# Mutating a minibinder against a bacterial Ig-like domain

The target is a bacterial Ig-like domain-containing protein from Bacillota: MDTDTAQLSVNGVTVTPQESNYPPNTKRIVFKWKNDTNKQLLCEQSFGIQKKINGKWEDVYPDVAVGFSQEQIILDAHTQITHIYEISKYTNEIPIGQYRVISPVLVPVKKNTYDSQILSGEFPID

The starting design is a 74-residue helical minibinder: SLPLTEEARRLIARMVAIVEGSEAAAEMFLELLRRLRDSPDPERVFREFRKEHPDDPNAIIFVNLMRRLVQLQQ

All structures and binding changes here come from computation, not laboratory measurement.

The site combines hydrophobic strand residues with more polar loops. On binder helix 4, P57, I60 and I61 gather around target P104, with I60 also reaching target I102 and P57 reaching target I118. On binder helix 1, I18 rests against target L106, and R14 forms a salt bridge with target E44.

Each candidate is built on the incumbent, the best design so far, and compared with it. Mutations always refer to the binder.

## E20G/D55H

With E20G/D55H, predicted affinity rises. In helix 1, E20 has no stable contact, while G20 grazes target T113. Loop residue 55 trades packing on target L8 for light contact with target Q50, W57, R100 and I118. Binder A17 gains a backbone hydrogen bond with target Y114, and binder I60 picks up target F47. These gains may explain the result, though neither mutation is isolated. Both carry forward.

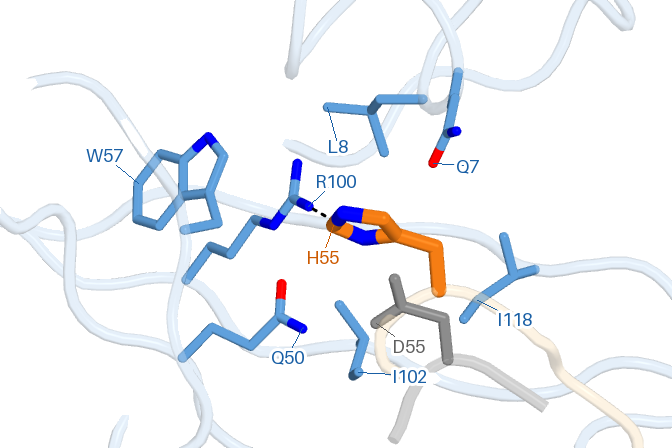
D55H near target L8, Q50, W57 and R100, with the old side chain gray, the new one orange and target residues blue. Throughout, dashed lines are the polar contacts of just the one model drawn; a bond that most other predictions lack is treated as absent in the text.

## L11I/H55F/I60K/N64S

The calculation strongly disfavors L11I/H55F/I60K/N64S and finds no reliable pose. In the incumbent, L11 meets target Q70, N64 meets target S46 and F68, and I60 lies against target F47, I102 and P104. Charged lysine on that hydrophobic patch is one plausible cause.

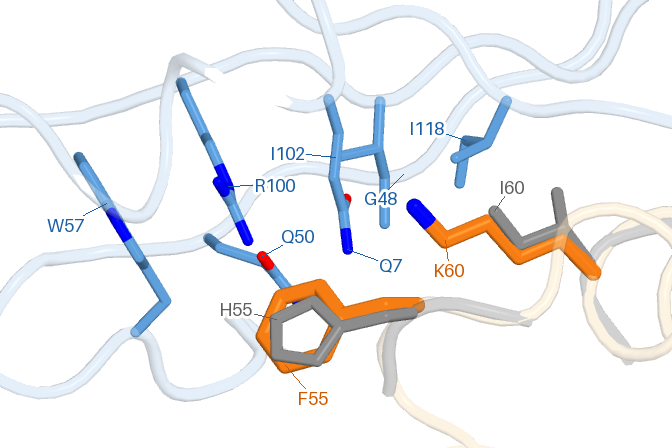
H55F and I60K, laid onto the incumbent's pose, near target W57, I102 and I118.

## P57V/I60V

Predicted affinity falls sharply with P57V/I60V, and the binder's placement becomes uncertain. Binder P57 normally fits against target P104 and S116 through I118. Losing its rigid ring while shortening residue 60 probably loosens helix 4's fit.

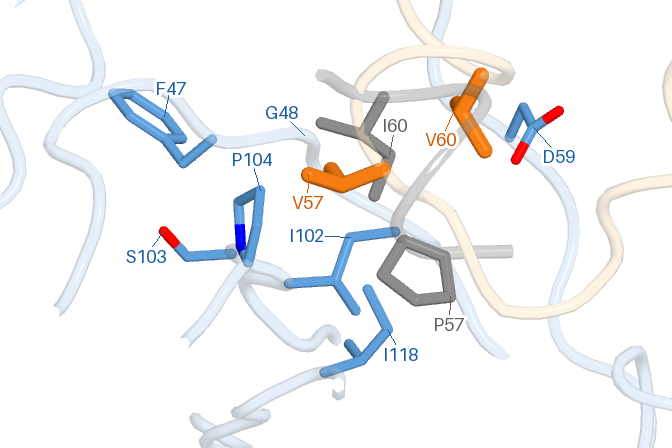
P57V and I60V beside target I102, P104 and I118.

## R14D/H55G/P57A/I60A

R14D/H55G/P57A/I60A is heavily disfavored by the calculation, leaving no dependable pose. Aspartate puts a like charge where binder R14 pairs with target E44, and the other mutations strip away packing surface. Either effect could be responsible.

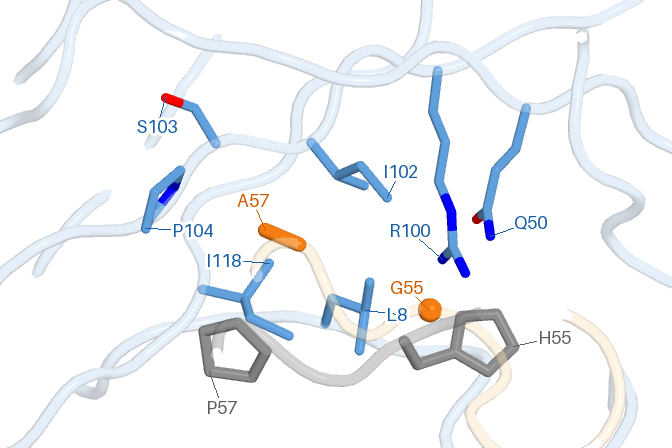
P57A and H55G near target L8, P104 and I118.

## H55T

H55T greatly increases predicted affinity. Where histidine only skims the surface, threonine packs against target L8 and I102, although binder I60 loses target F47. A compact side chain with a methyl group seems to suit these aliphatic residues better than histidine or the original aspartate. H55T joins the incumbent.

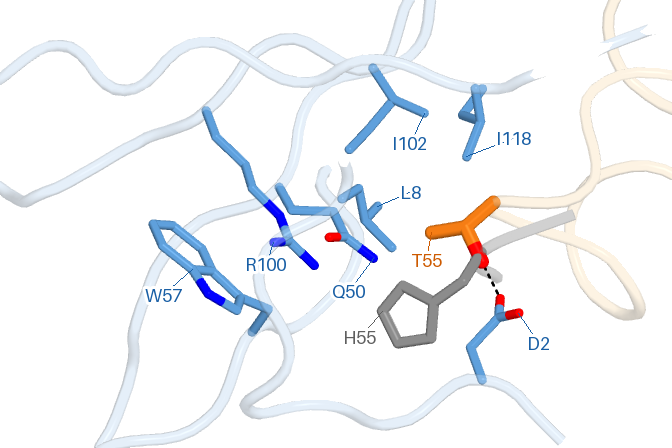
H55T with target L8, Q50 and I102.

## I60F

Predicted affinity drops steeply with I60F. The ring keeps isoleucine's contacts with target S46 and P104 and adds target F47, G48 and I102. However, binder A17 loses its hydrogen bond to target Y114, and binder P54 leaves target D59. Extra local packing may come at the expense of the wider fit.

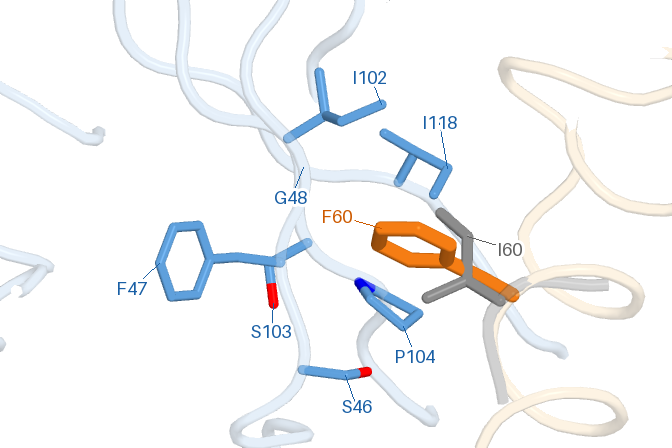
I60F among target S46, F47, I102 and P104.

## A26R/I60F

With A26R/I60F, predicted affinity decreases. Residue 26, in helix 2, has no lasting target contact before or after. F60 spreads across target F47, G48, I102, P104 and I118, while binder P57 loses target P104. New polar links, from binder N64 to target S46 and binder R67 to target D63, may explain why the loss is milder than with I60F alone.

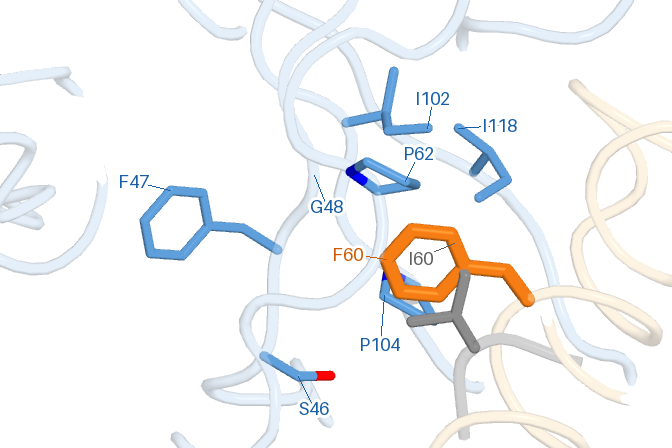
I60F near target F47, G48, I102 and I118.

## I18V/I60F

The calculation strongly disfavors I18V/I60F. The shorter V18 loses target L106 and only brushes target S116. F60 again reaches target F47 and I102, but binder P57 and I61 lose target P104 and E44, respectively. The ring appears to unsettle its neighbors in this background.

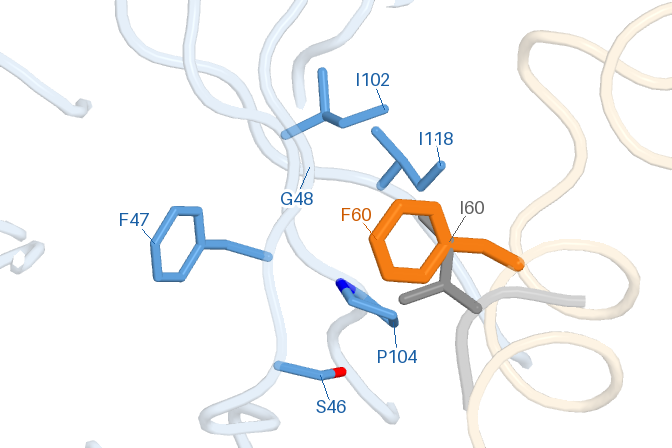
I60F beside target F47, I102 and P104.

## A17M/K51Y

A17M/K51Y brings a large fall in predicted affinity, and the pose shifts. M17 lacks alanine's packing and backbone hydrogen bond with target Y114. In helix 3, residue 51 moves from target Y61 to target A6 and I118. Either new side chain could drive the displacement.

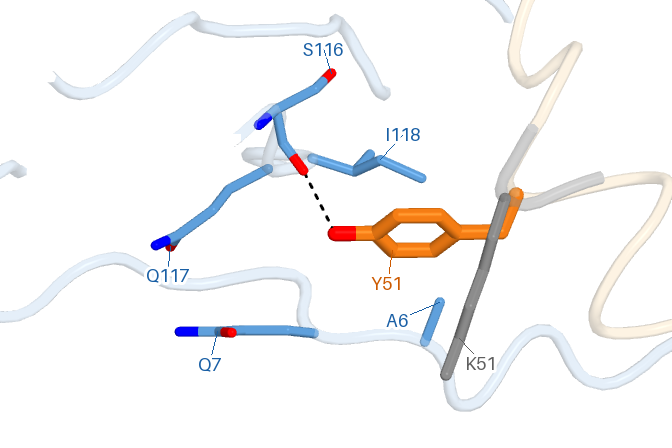
K51Y near target A6 and I118, with the old binder laid onto the new pose.

## A17E

Predicted affinity decreases sharply with A17E, and no trustworthy pose emerges. Together with the methionine candidate, this suggests that binder position 17 must stay small for its backbone to approach target Y114.

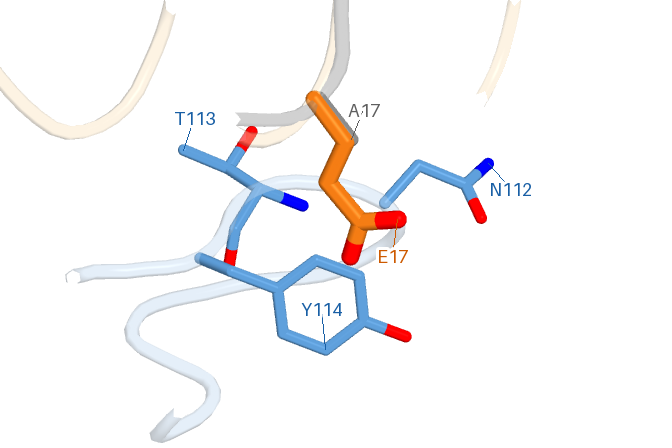
A17E, laid onto the incumbent's pose, beside target N112, T113 and Y114.

## N64H

N64H is strongly disfavored by the calculation, which cannot place the binder reliably. The helix 4 asparagine sits against target S46 and F68, where a bulkier, rigid ring may not fit.

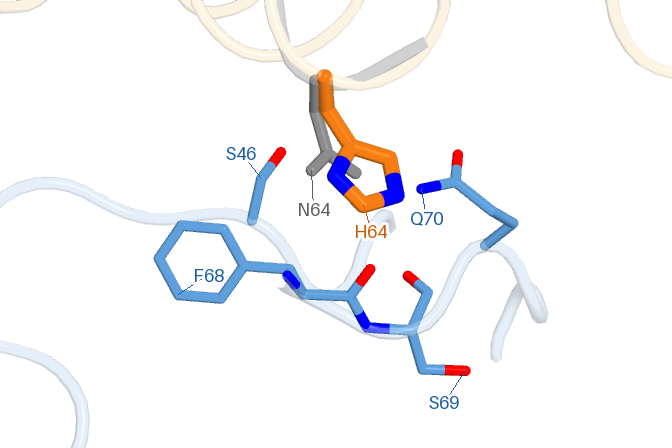
N64H, laid onto the incumbent's pose, near target S46, F68 and Q70.

## I18T/G21L

With I18T/G21L, predicted affinity falls steeply and the pose is unresolved. Threonine makes helix 1's contact with target L106 more polar, while leucine adds bulk where glycine just grazes target T113 and Y114. Both could contribute.

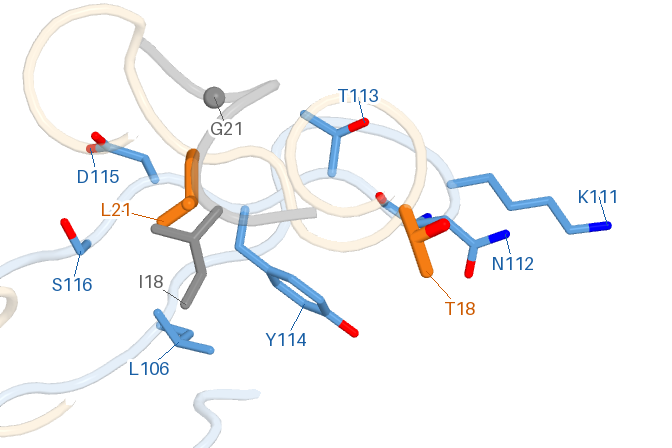
I18T and G21L, laid onto the incumbent's pose, near target L106, T113 and Y114.

## P3E

P3E leaves predicted affinity essentially unchanged. Neither side chain at this loop position engages the target consistently. Elsewhere, binder I60 gains target F47 and binder I61 loses target L106. The mutation is not kept.

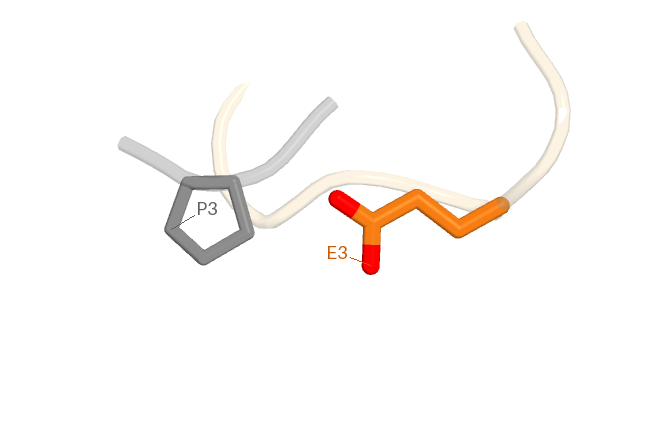
P3E, with the old binder laid onto the new pose and no target residue close enough to draw.

## I18M/I60T

I18M/I60T greatly lowers predicted affinity, leaving no credible pose. Binder I18 normally meets target L106, and I60 meets target S46 and P104. Flexible methionine and smaller, polar threonine may be poor substitutes for this packing.

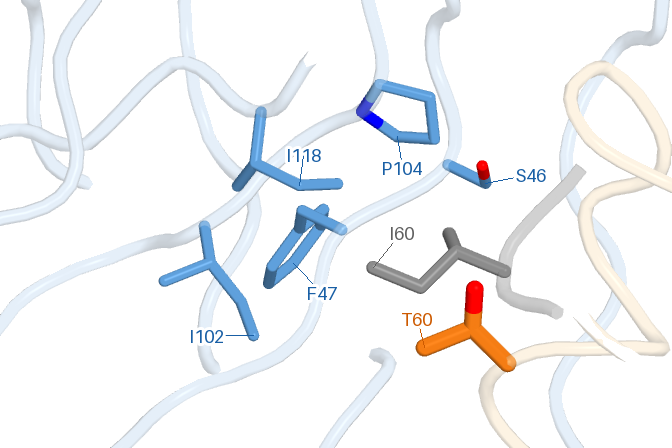
I60T among target S46, I102 and P104.

## P54K/T55K/P57L/R68E

The calculation heavily disfavors P54K/T55K/P57L/R68E and gives no reliable placement. In the incumbent, P54 touches target D59 and R68 touches target Q70. Removing both prolines may loosen the approach to helix 4, and K55 would bring charge to target L8 and I102, but the effects cannot be separated.

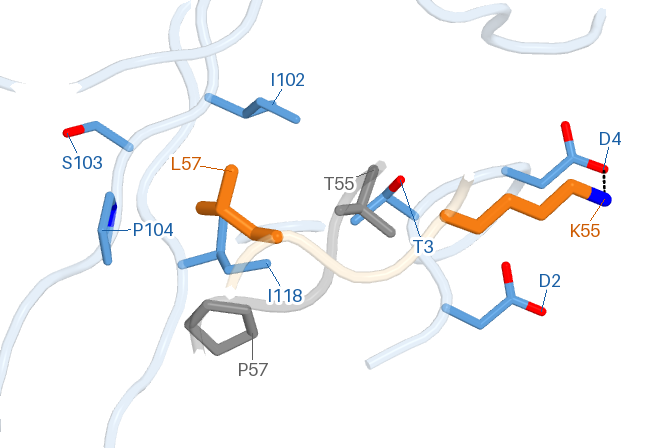
P57L and T55K near target I102, P104 and I118.

## I18V/A26R/F49I/I60F

Predicted affinity rises sharply with I18V/A26R/F49I/I60F. V18 retains target L106. F60 keeps target S46 and P104 while adding target F47, D63, I102, S103 and I118. Helix 3 changes partners: binder K51 leaves target Y61, binder R47 and R50 pack against target V64, and R50 forms a salt bridge with target D63.

Binder residues 26 and 49 make no stable target contact before or after. Shrinking residue 49, in helix 3, may let the binder accommodate F60, which would explain why the earlier I60F candidates fare differently. F49I is not tested alone, however, so the credit belongs to the combination, which becomes the incumbent.

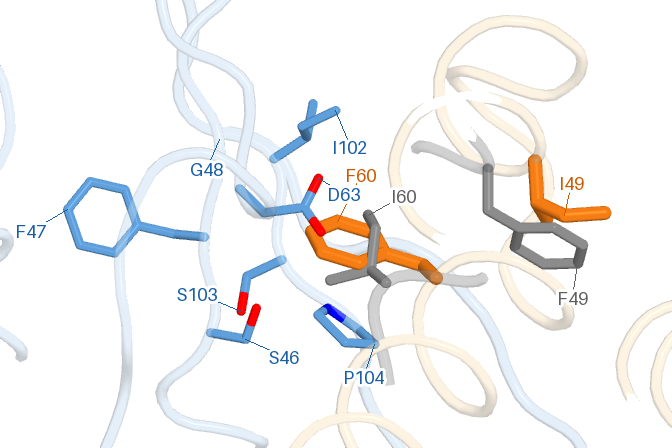
I60F and F49I with target F47, D63, I102 and P104.

## P57K/L65Q

P57K/L65Q causes a large decrease in predicted affinity. K57 still lies along target S116 through I118 but lacks proline's backbone hydrogen bond to target S116. Residue 65, also in helix 4, skims target E44 and Q70 either way. Binder R47 and R50 lose their hold on target D63 and V64, which new helix 1 contacts apparently cannot offset.

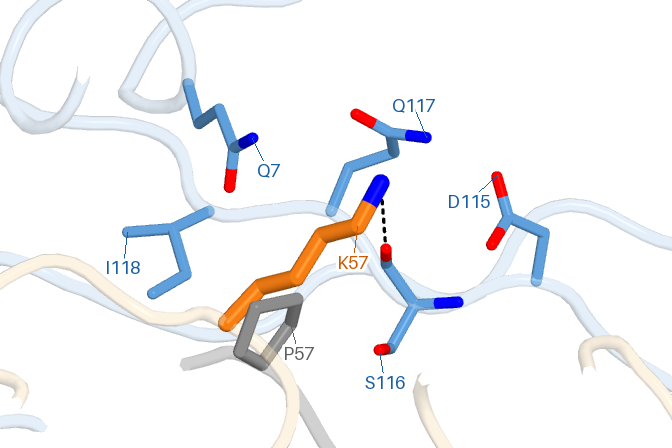
P57K beside target S116, Q117 and I118.

## R50K/R68E

R50K/R68E is strongly disfavored by the calculation. E68 still touches target Q70, but K50 loses arginine's contacts with target D63 and V64, and binder R47 also leaves target V64. Positive charge alone may not replace arginine's broad, hydrogen-bonding tip, although the charge reversal at 68 could contribute too.

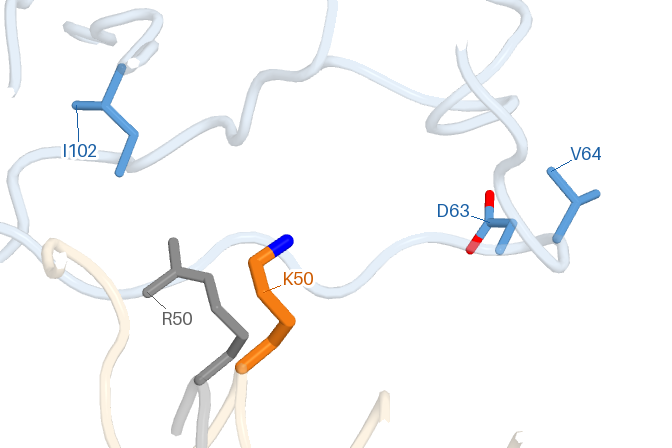
R50K near target D63 and V64.

## The final design

The best design carries I18V/E20G/A26R/F49I/D55T/I60F. Its modelled interface is confident, and its predicted affinity is far above the starting design's.

Final sequence: SLPLTEEARRLIARMVAVVGGSEAAREMFLELLRRLRDSPDPERVFREIRKEHPTDPNAFIFVNLMRRLVQLQQ

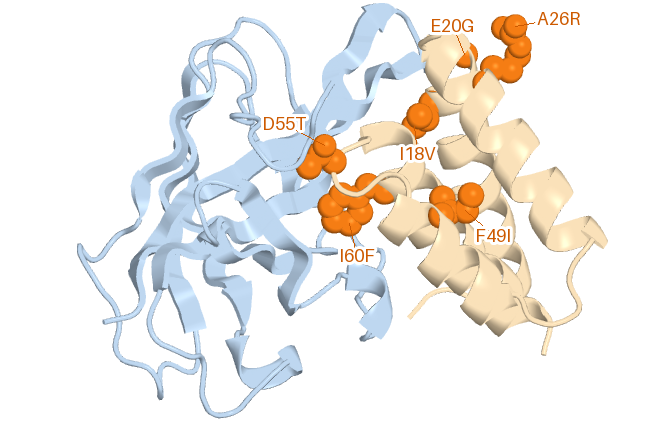
The final complex, with the target pale blue, the binder pale orange and side chains that differ from the start as orange spheres.

## What this target wants from a binder

The predictions favor hydrophobic coverage of target I102, P104 and I118 by binder P57, F60 and I61, with a compact T55 against target L8. Phenylalanine at 60 is favored only in the combination with I18V/A26R/F49I; in the other backgrounds tried, isoleucine does better.

Around this center, the favored design pairs binder R14 with target E44 and binder R50 with target D63. It keeps a small A17 against target Y114, a branched aliphatic residue at 18 against target L106, and asparagine at 64 beside target S46 and Q70.

The calculation disfavors glutamate at binder position 17 and histidine at 64. It also disfavors candidates that replace P57 or R50, or make residue 60 smaller or polar, though those lessons come from combined mutations and are less certain.